The target is a reactive intermediate/imine deaminase from Chitinophagaceae.

Target sequence: MDYKMKKLITIAVMGLLIMTAYAQTDNAGSKPFSNYTEYKGLVFVAGQIGNADAGFSEEVRQALNNVNAILKQAGTSMKKVLNVTVYLRNMQQIDEFNSIYQIYFQAPYPARTCVAVSDLVKRANVEISVIAVK

Starting minibinder: EEEADFRNTEEEPEGNEQIVELIGEAAEQGEDVVTDEQWAELESIVKKRGHKAALKFLKEVLQ

Modelled complex:
């Protein structure tokens, strides 16, 4: 394989990789935010919700399962979560939330903030964001 | 003074990690194998007996 042929193959491969990268960033996931970002060994997981119509307990499990899936994608796990931020539309559901939450997290627990908010995306009743180490 | 070695945990996955994995797998398959009563019992077992007992219970439910 001569020099011109190697150069043409290299250019074609680089072009294909660029096209593939653009295709992977487009259609189904074309939102103005990432599921997670990473900086200096920290993983920042975007807020996750469940199906608001599933019943609160199932909605919470869905949100936590989504958090776990993103952590696995990022190469980490629930065990390595340092901080959890919980948004609830109704603080009266905090005890029900905690009962489910303790299935997913074990001592030593991450730091946590839980606040009540007037509304969440897609009329969710819960949204959960985490920061973990890799 | 081997503090770095203490942080190197080569232990088996924690009970909560195995529970989370099983729940995720069951949810992906759309299996309706965990009833509301069983969810409530799982929550109670975690509170009273911890994650190792809860994992054993969940494995029995999902068989």
């Amino acid at each position: 394989m001569d020099y011109k042929m190697k150069k043409l193959i290299t250019i074609a491969v680089m072009g294909l990789l660029i096209m593939t990268a653009y295709a992977q960033t487009d259609n189904a996931g074309s939102k103005p935010f990432s599921n997670y970002t990473e900086y200096k060994g920290l993983v920042f997981v975007a807020g996750q919700i469940g199906n608001a119509d599933a019943g609160f307990s199932e909605e919470v499990r869905q949100a936590l399962n989504n958090v776990n899936a993103i952590l696995k994608q990022a190469g980490t796990s629930m065990k390595k979560v340092l901080n959890v931020t919980v948004y609830l539309r109704n603080m009266q559901q905090i005890d029900e939330f905690n009962s489910i939450y303790q299935i997913y997290f074990q001592a030593p627990y991450p730091a946590r903030t839980c606040v009540a908010v007037s509304d969440l995306v897609k009329r969710a009743n819960v949204e959960i964001s985490v920061i973990a180490v890799k | 003074e081997e503090e770095a070695d203490f942080r190197n945990t080569e232990e088996e996955p924690e009970g909560n990690e195995q529970i989370v994995e099983l729940i995720g797998e069951a949810a992906e398959q759309g299996e309706d194998v965990v009833t509301d009563e069983q969810w409530a019992e799982l929550e109670s077992i975690v509170k009273k007996r911890g994650h190792k007992a809860a994992l054993k219970f969940l494995k029995e439910v999902l068989q």

All structures and effects described here are computed predictions, not measurements.

## Candidate 1

With the changes N8->G/N16->M, the binder is predicted to bind better. Position 8 makes no steady contact. N16 hydrogen-bonds with target Y104 and Q106, whereas M16 nestles among M78, K79, Y104, F105 and Q106, a partly hydrophobic patch that plausibly suits a flexible, nonpolar side chain. The pose also shifts, pairing binder E21 with target K72 and binder H51 with the backbone of target I103. This candidate becomes the parent for further changes.

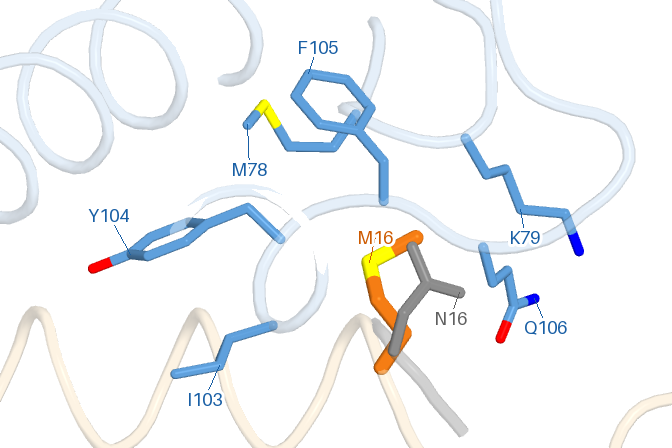
N16->M, with the old side chain gray, the new one orange, and target M78, K79, I103, Y104, F105 and Q106 blue. In every panel, a dashed line is a polar contact in that particular model; only those that persist from model to model count as bonds in the text.

## Candidate 2

E43->N/V46->I is predicted to be very damaging. N43 hydrogen-bonds to target Q102 but loses the glutamate's hydrogen bond to S99 and its contact with I103. I46 meets target Q102 and I103 as valine does, so position 43 is the likelier cause.

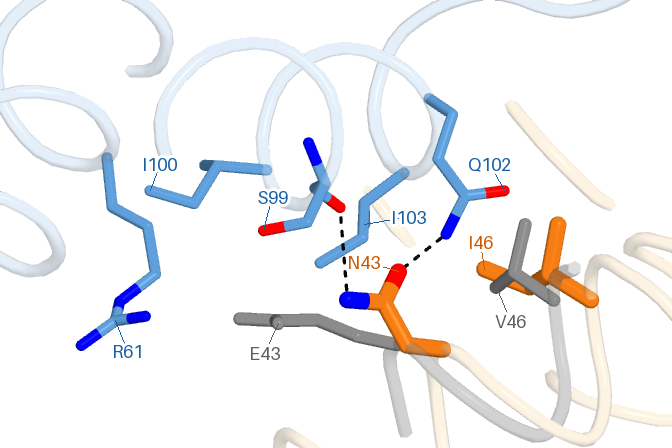
E43->N/V46->I beside target S99, Q102 and I103.

## Candidate 3

E43->M/K47->Y is predicted to bind far worse. No reliable placement emerges, so the new contacts are unknown. Methionine cannot reproduce E43's hydrogen bond to target S99, while K47 has only a glancing contact with target Q102 to lose.

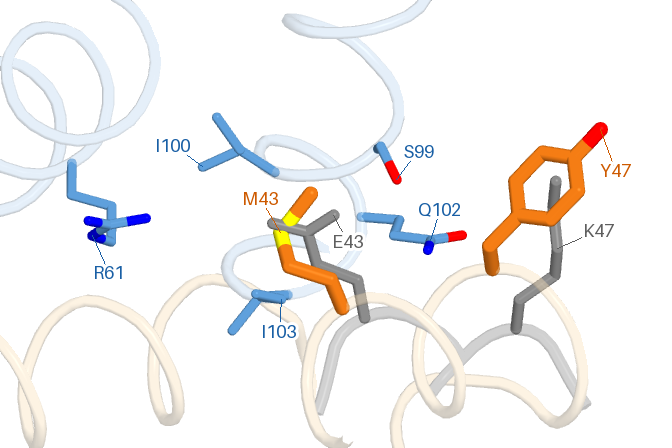
E43->M/K47->Y laid onto the parent's pose, near target S99, Q102 and I103.

## Candidate 4

The pair M16->W/A27->N is predicted to be strongly deleterious. W16 keeps methionine's neighbors and adds a hydrogen bond to the backbone of target Y104, while N27 settles against target N65. However, binder V20 leaves target N68, and binder H51 loses its bond to target I103. The bulky indole may fit only at their expense.

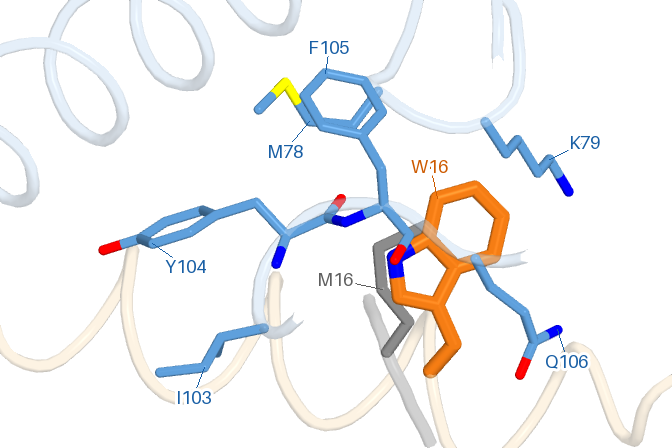
M16->W among target M78, K79, Y104, F105 and Q106.

## Candidate 5

Much worse binding is predicted for E28->S/E43->H. Position 28 stays out of contact. H43 still touches target I103 but gives up the hydrogen bonds to S99 and Q102, again suggesting that glutamate suits this spot.

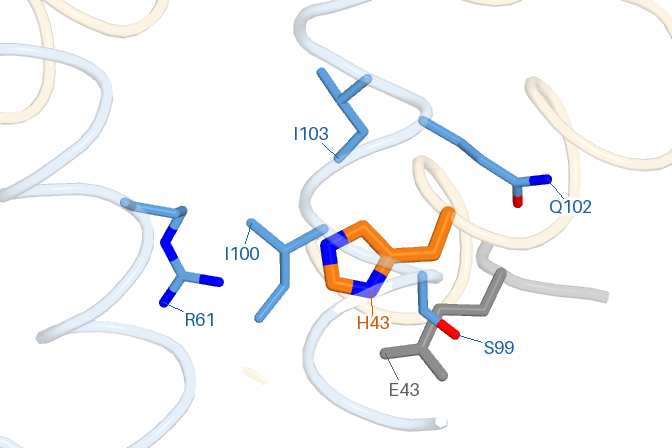
E43->H near target S99, Q102 and I103.

## Candidate 6

R7->V/E28->R is predicted to be neutral, and the parent is kept. V7 loses arginine's packing and hydrogen bond with target P108, and R28 brings a positive charge near target K72. Both apparent drawbacks seem to be tolerated.

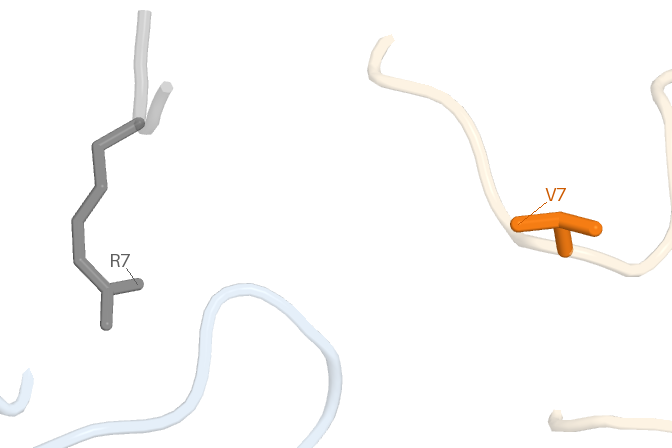
R7->V, with the parent laid onto the new pose and no target residue close enough to draw.

## Candidate 7

G24->E/E28->L is predicted to bind worse. Neither original residue contacts the target steadily, nor does L28, but E24 gains a salt bridge to target K72. The pose shifts, so the new charge pair may come at a cost to the overall fit.

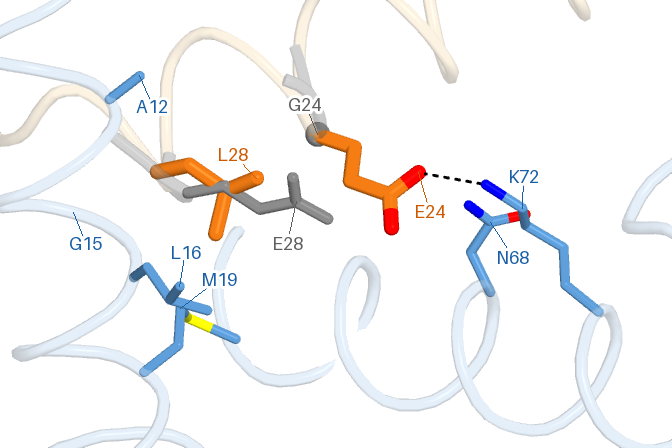
G24->E/E28->L, with the parent laid onto the new pose, near target residues including L16, M19, N68 and K72.

## Candidate 8

I23->P/G24->A is predicted to be severely damaging, and the binder's placement becomes uncertain. In the parent, I23 rests on target Y104 and G24 has no steady partner. Proline lacks the backbone NH that a helix needs and probably disturbs the binder's first helix.

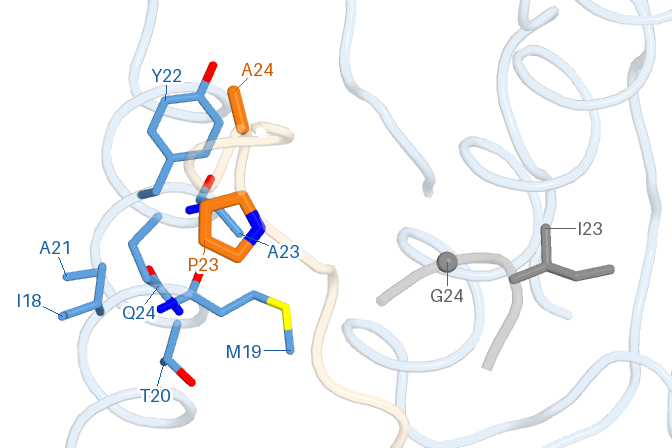
I23->P/G24->A laid onto the parent's pose, with target residues I18 through Q24.

## Candidate 9

E14->D/V33->K is predicted to be beneficial. E14 has no lasting contact, but the shorter D14 forms a salt bridge with target K79 and a hydrogen bond with Q106. Position 33 remains off the interface, making aspartate the likelier contributor. Both changes pass into the new parent.

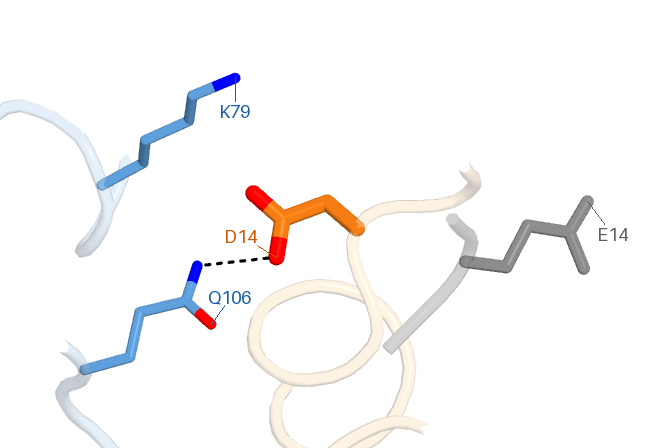
E14->D beside target K79 and Q106.

## Candidate 10

With I23->V/K47->Y, the design is predicted to bind worse. Valine, one carbon smaller, only grazes target Y104 and N65, and position 47 merely brushes target Q102 either way. Losing isoleucine's packing against Y104 is a plausible cause.

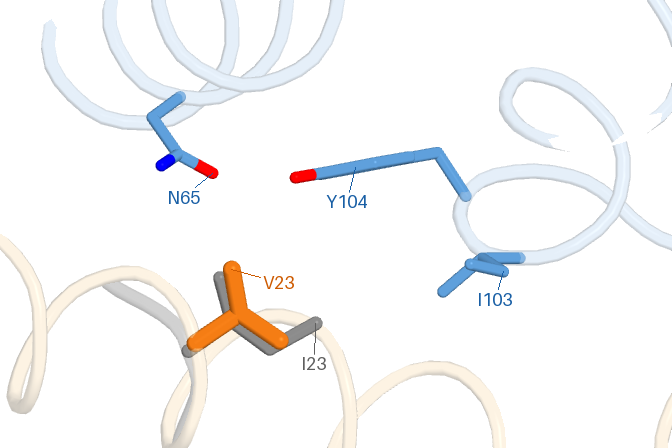
I23->V near target N65, I103 and Y104.

## Candidate 11

R7->Y/V20->A is predicted to be highly deleterious. Position 7 has no steady contact in this parent or the candidate. V20 spans target N68 and Y104, but alanine reaches only Y104, suggesting that one methyl group underfills the space.

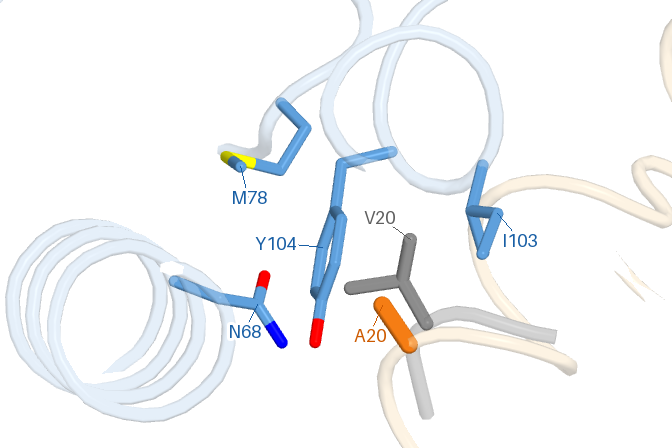
V20->A beside target N68 and Y104.

## Candidate 12

V20->A/I23->L is predicted to bind much worse. A20 replaces valine's packing against target N68 and Y104 with just a backbone hydrogen bond to N68. L23 keeps isoleucine's contact with target Y104, so suspicion again falls on position 20.

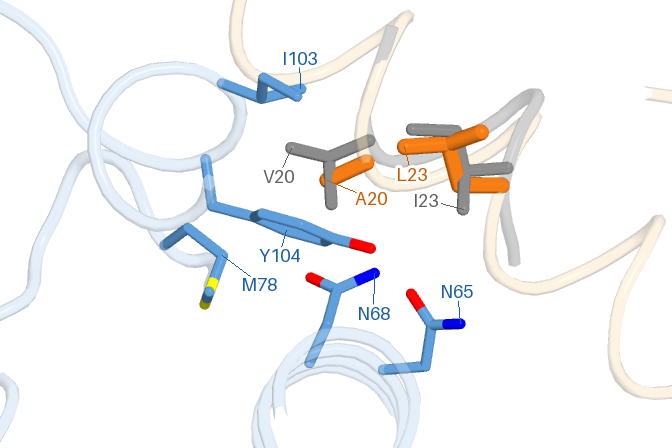
V20->A/I23->L near target N65, N68 and Y104.

## Candidate 13

Together, V20->A/E43->K are predicted to be very damaging, with no dependable pose. One change trims the side chain lying on target N68 and Y104, and the other reverses the charge beside target S99 and I103. Their effects cannot be separated.

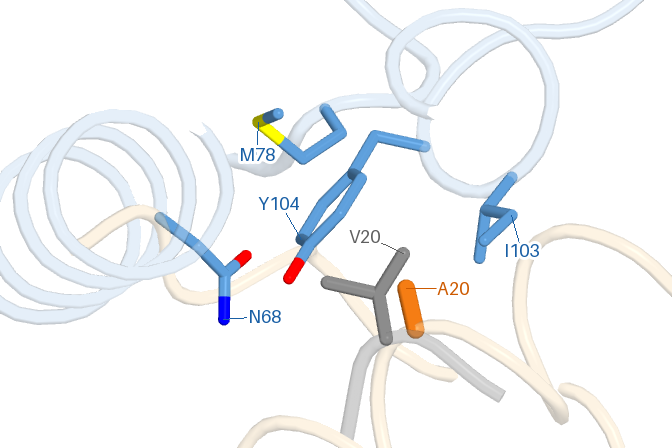
V20->A laid onto the parent's pose, near target N68 and Y104.

## Candidate 14

P13->L/E21->D is predicted to be advantageous. Neither position has a steady contact in the parent. L13 now lies against target K79 and Q106, while D21 hydrogen-bonds to target N68 and forms a salt bridge with K72. Either the nonpolar packing or the short acidic side chain could explain the gain. Binder E12 also replaces D14 in bonding to target Q106, and binder E43 regains a bond to target S99. This candidate becomes the parent.

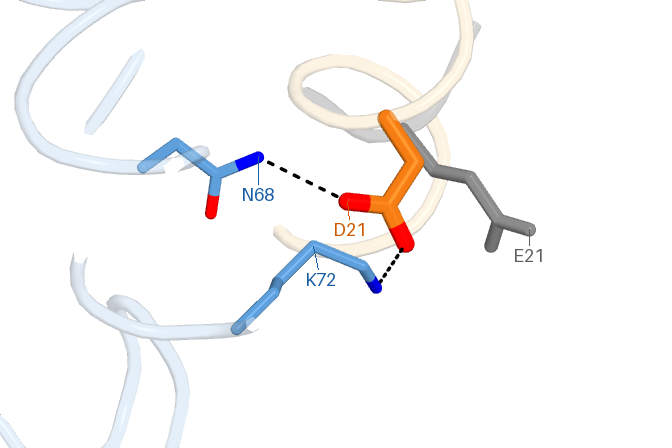
E21->D beside target N68 and K72.

## Candidate 15

Worse binding is predicted for V20->A/G24->T. A20 still touches target Y104 but trades packing against N68 for a backbone hydrogen bond. Where glycine only skims target N65, T24 contacts N65 and A69 and hydrogen-bonds to N68, perhaps partly offsetting the missing valine.

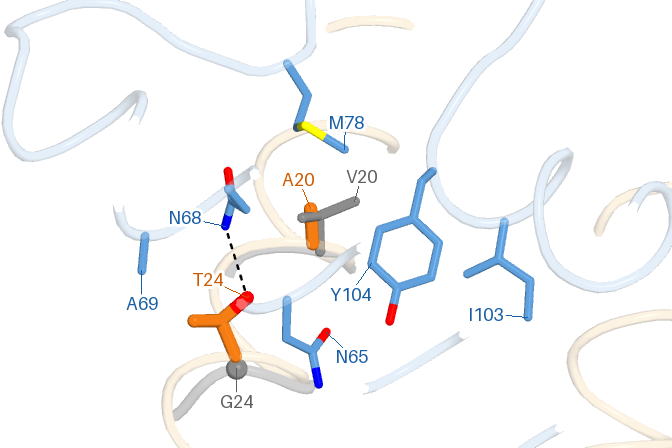
V20->A/G24->T near target N65, N68, A69 and Y104.

## Candidate 16

L42->W/E43->N is predicted to be strongly deleterious and yields no trustworthy pose. In the parent, both residues touch target I103, and E43 hydrogen-bonds to target S99. Tryptophan may crowd the site, but losing glutamate could be enough.

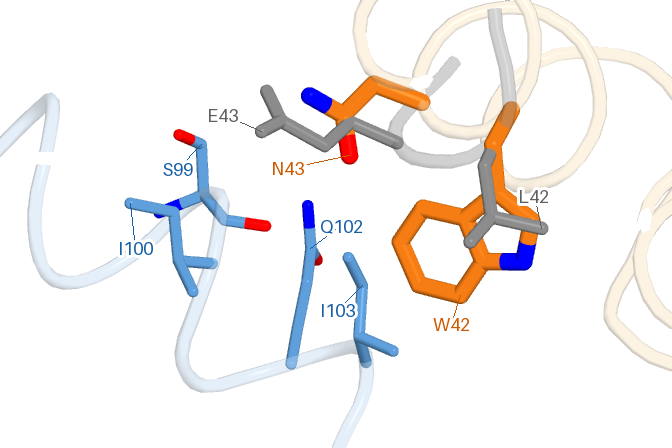
L42->W/E43->N laid onto the parent's pose, near target S99, Q102 and I103.

## Candidate 17

E12->Q/V46->A is predicted to bind far worse. Q12 loses its packing against target Q106 and holds it only by a backbone hydrogen bond. A46 scarcely reaches target Q102, where valine sits snugly. Either loss may matter.

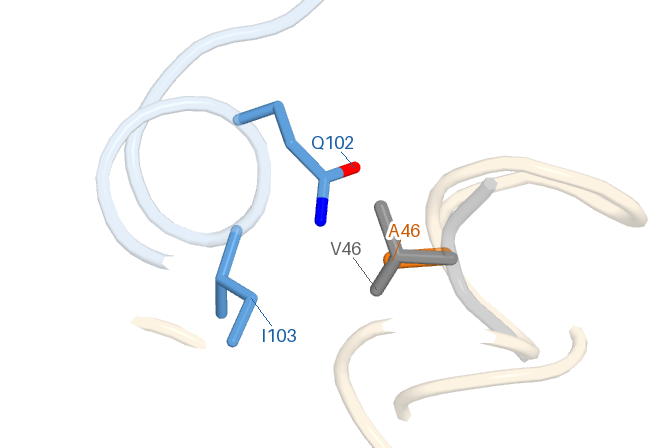
V46->A beside target Q102 and I103.

## Candidate 18

The combination E12->Q/I23->L is predicted to be damaging. L23 meets target Y104 more fully than I23 does in this parent. However, Q12 loses the hydrogen bond to target Q106, and binder E43 its bond to target S99, which may outweigh the added packing.

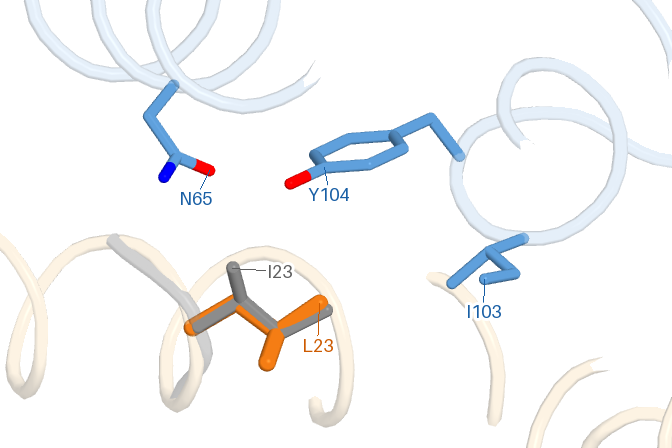
I23->L, with the parent laid onto the new pose, near target N65, I103 and Y104.

## Candidate 19

M16->Q/H51->F is predicted to be severely deleterious. Q16 hydrogen-bonds to target I103, Y104 and Q106 but abandons M78, K79 and F105. F51 touches target I103 and Q106, yet its ring cannot make histidine's hydrogen bonds. Binder E12 and D14 also lose their partners. The exchange of polar and nonpolar character may suit neither site.

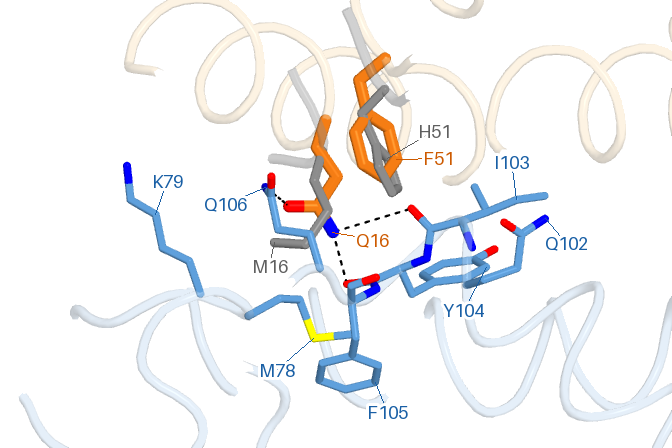
M16->Q/H51->F among target M78, K79 and Q102 through Q106.

## The resulting design

Candidate 14 is the best overall and is predicted to bind far better than the start. It carries N8->G/P13->L/E14->D/N16->M/E21->D/V33->K.

Final sequence: EEEADFRGTEEELDGMEQIVDLIGEAAEQGEDKVTDEQWAELESIVKKRGHKAALKFLKEVLQ

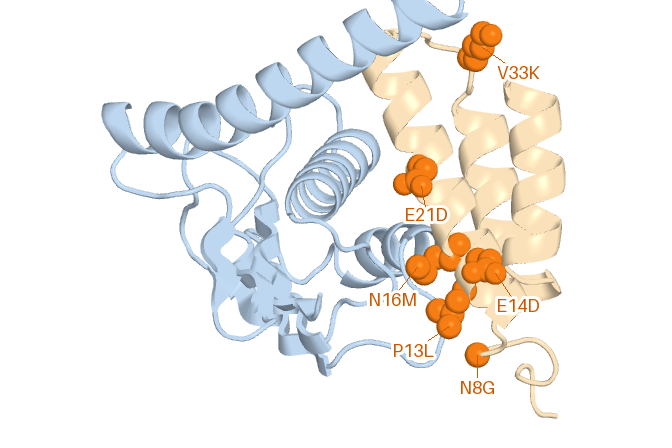
The final complex, with the target pale blue, the binder pale orange and the changed side chains as orange spheres.

Because changes come in pairs, preferences at single positions are inferences. On the binder's first helix, the predictions favor a nonpolar core: flexible M16 against target M78, Y104 and F105, V20 between target N68 and Y104, and I23 nearby. Around it they favor short acids, D14 and D21, facing target K79 and K72, with binder E12 and L13 at target Q106.

On the other helices, they favor keeping glutamate at 43 for target S99, aliphatic L42 and V46 for target I103 and Q102, and hydrogen-bonding H51 for target Q106 and the backbone of Q102 and I103. Binder W39 rests on target R61 but is never varied.

The predictions argue against shrinking binder positions 20, 23 or 46, replacing E43, putting proline in the middle of the first helix, or making position 16 bulky or polar. New contacts are not expected to make up for disturbing these anchors.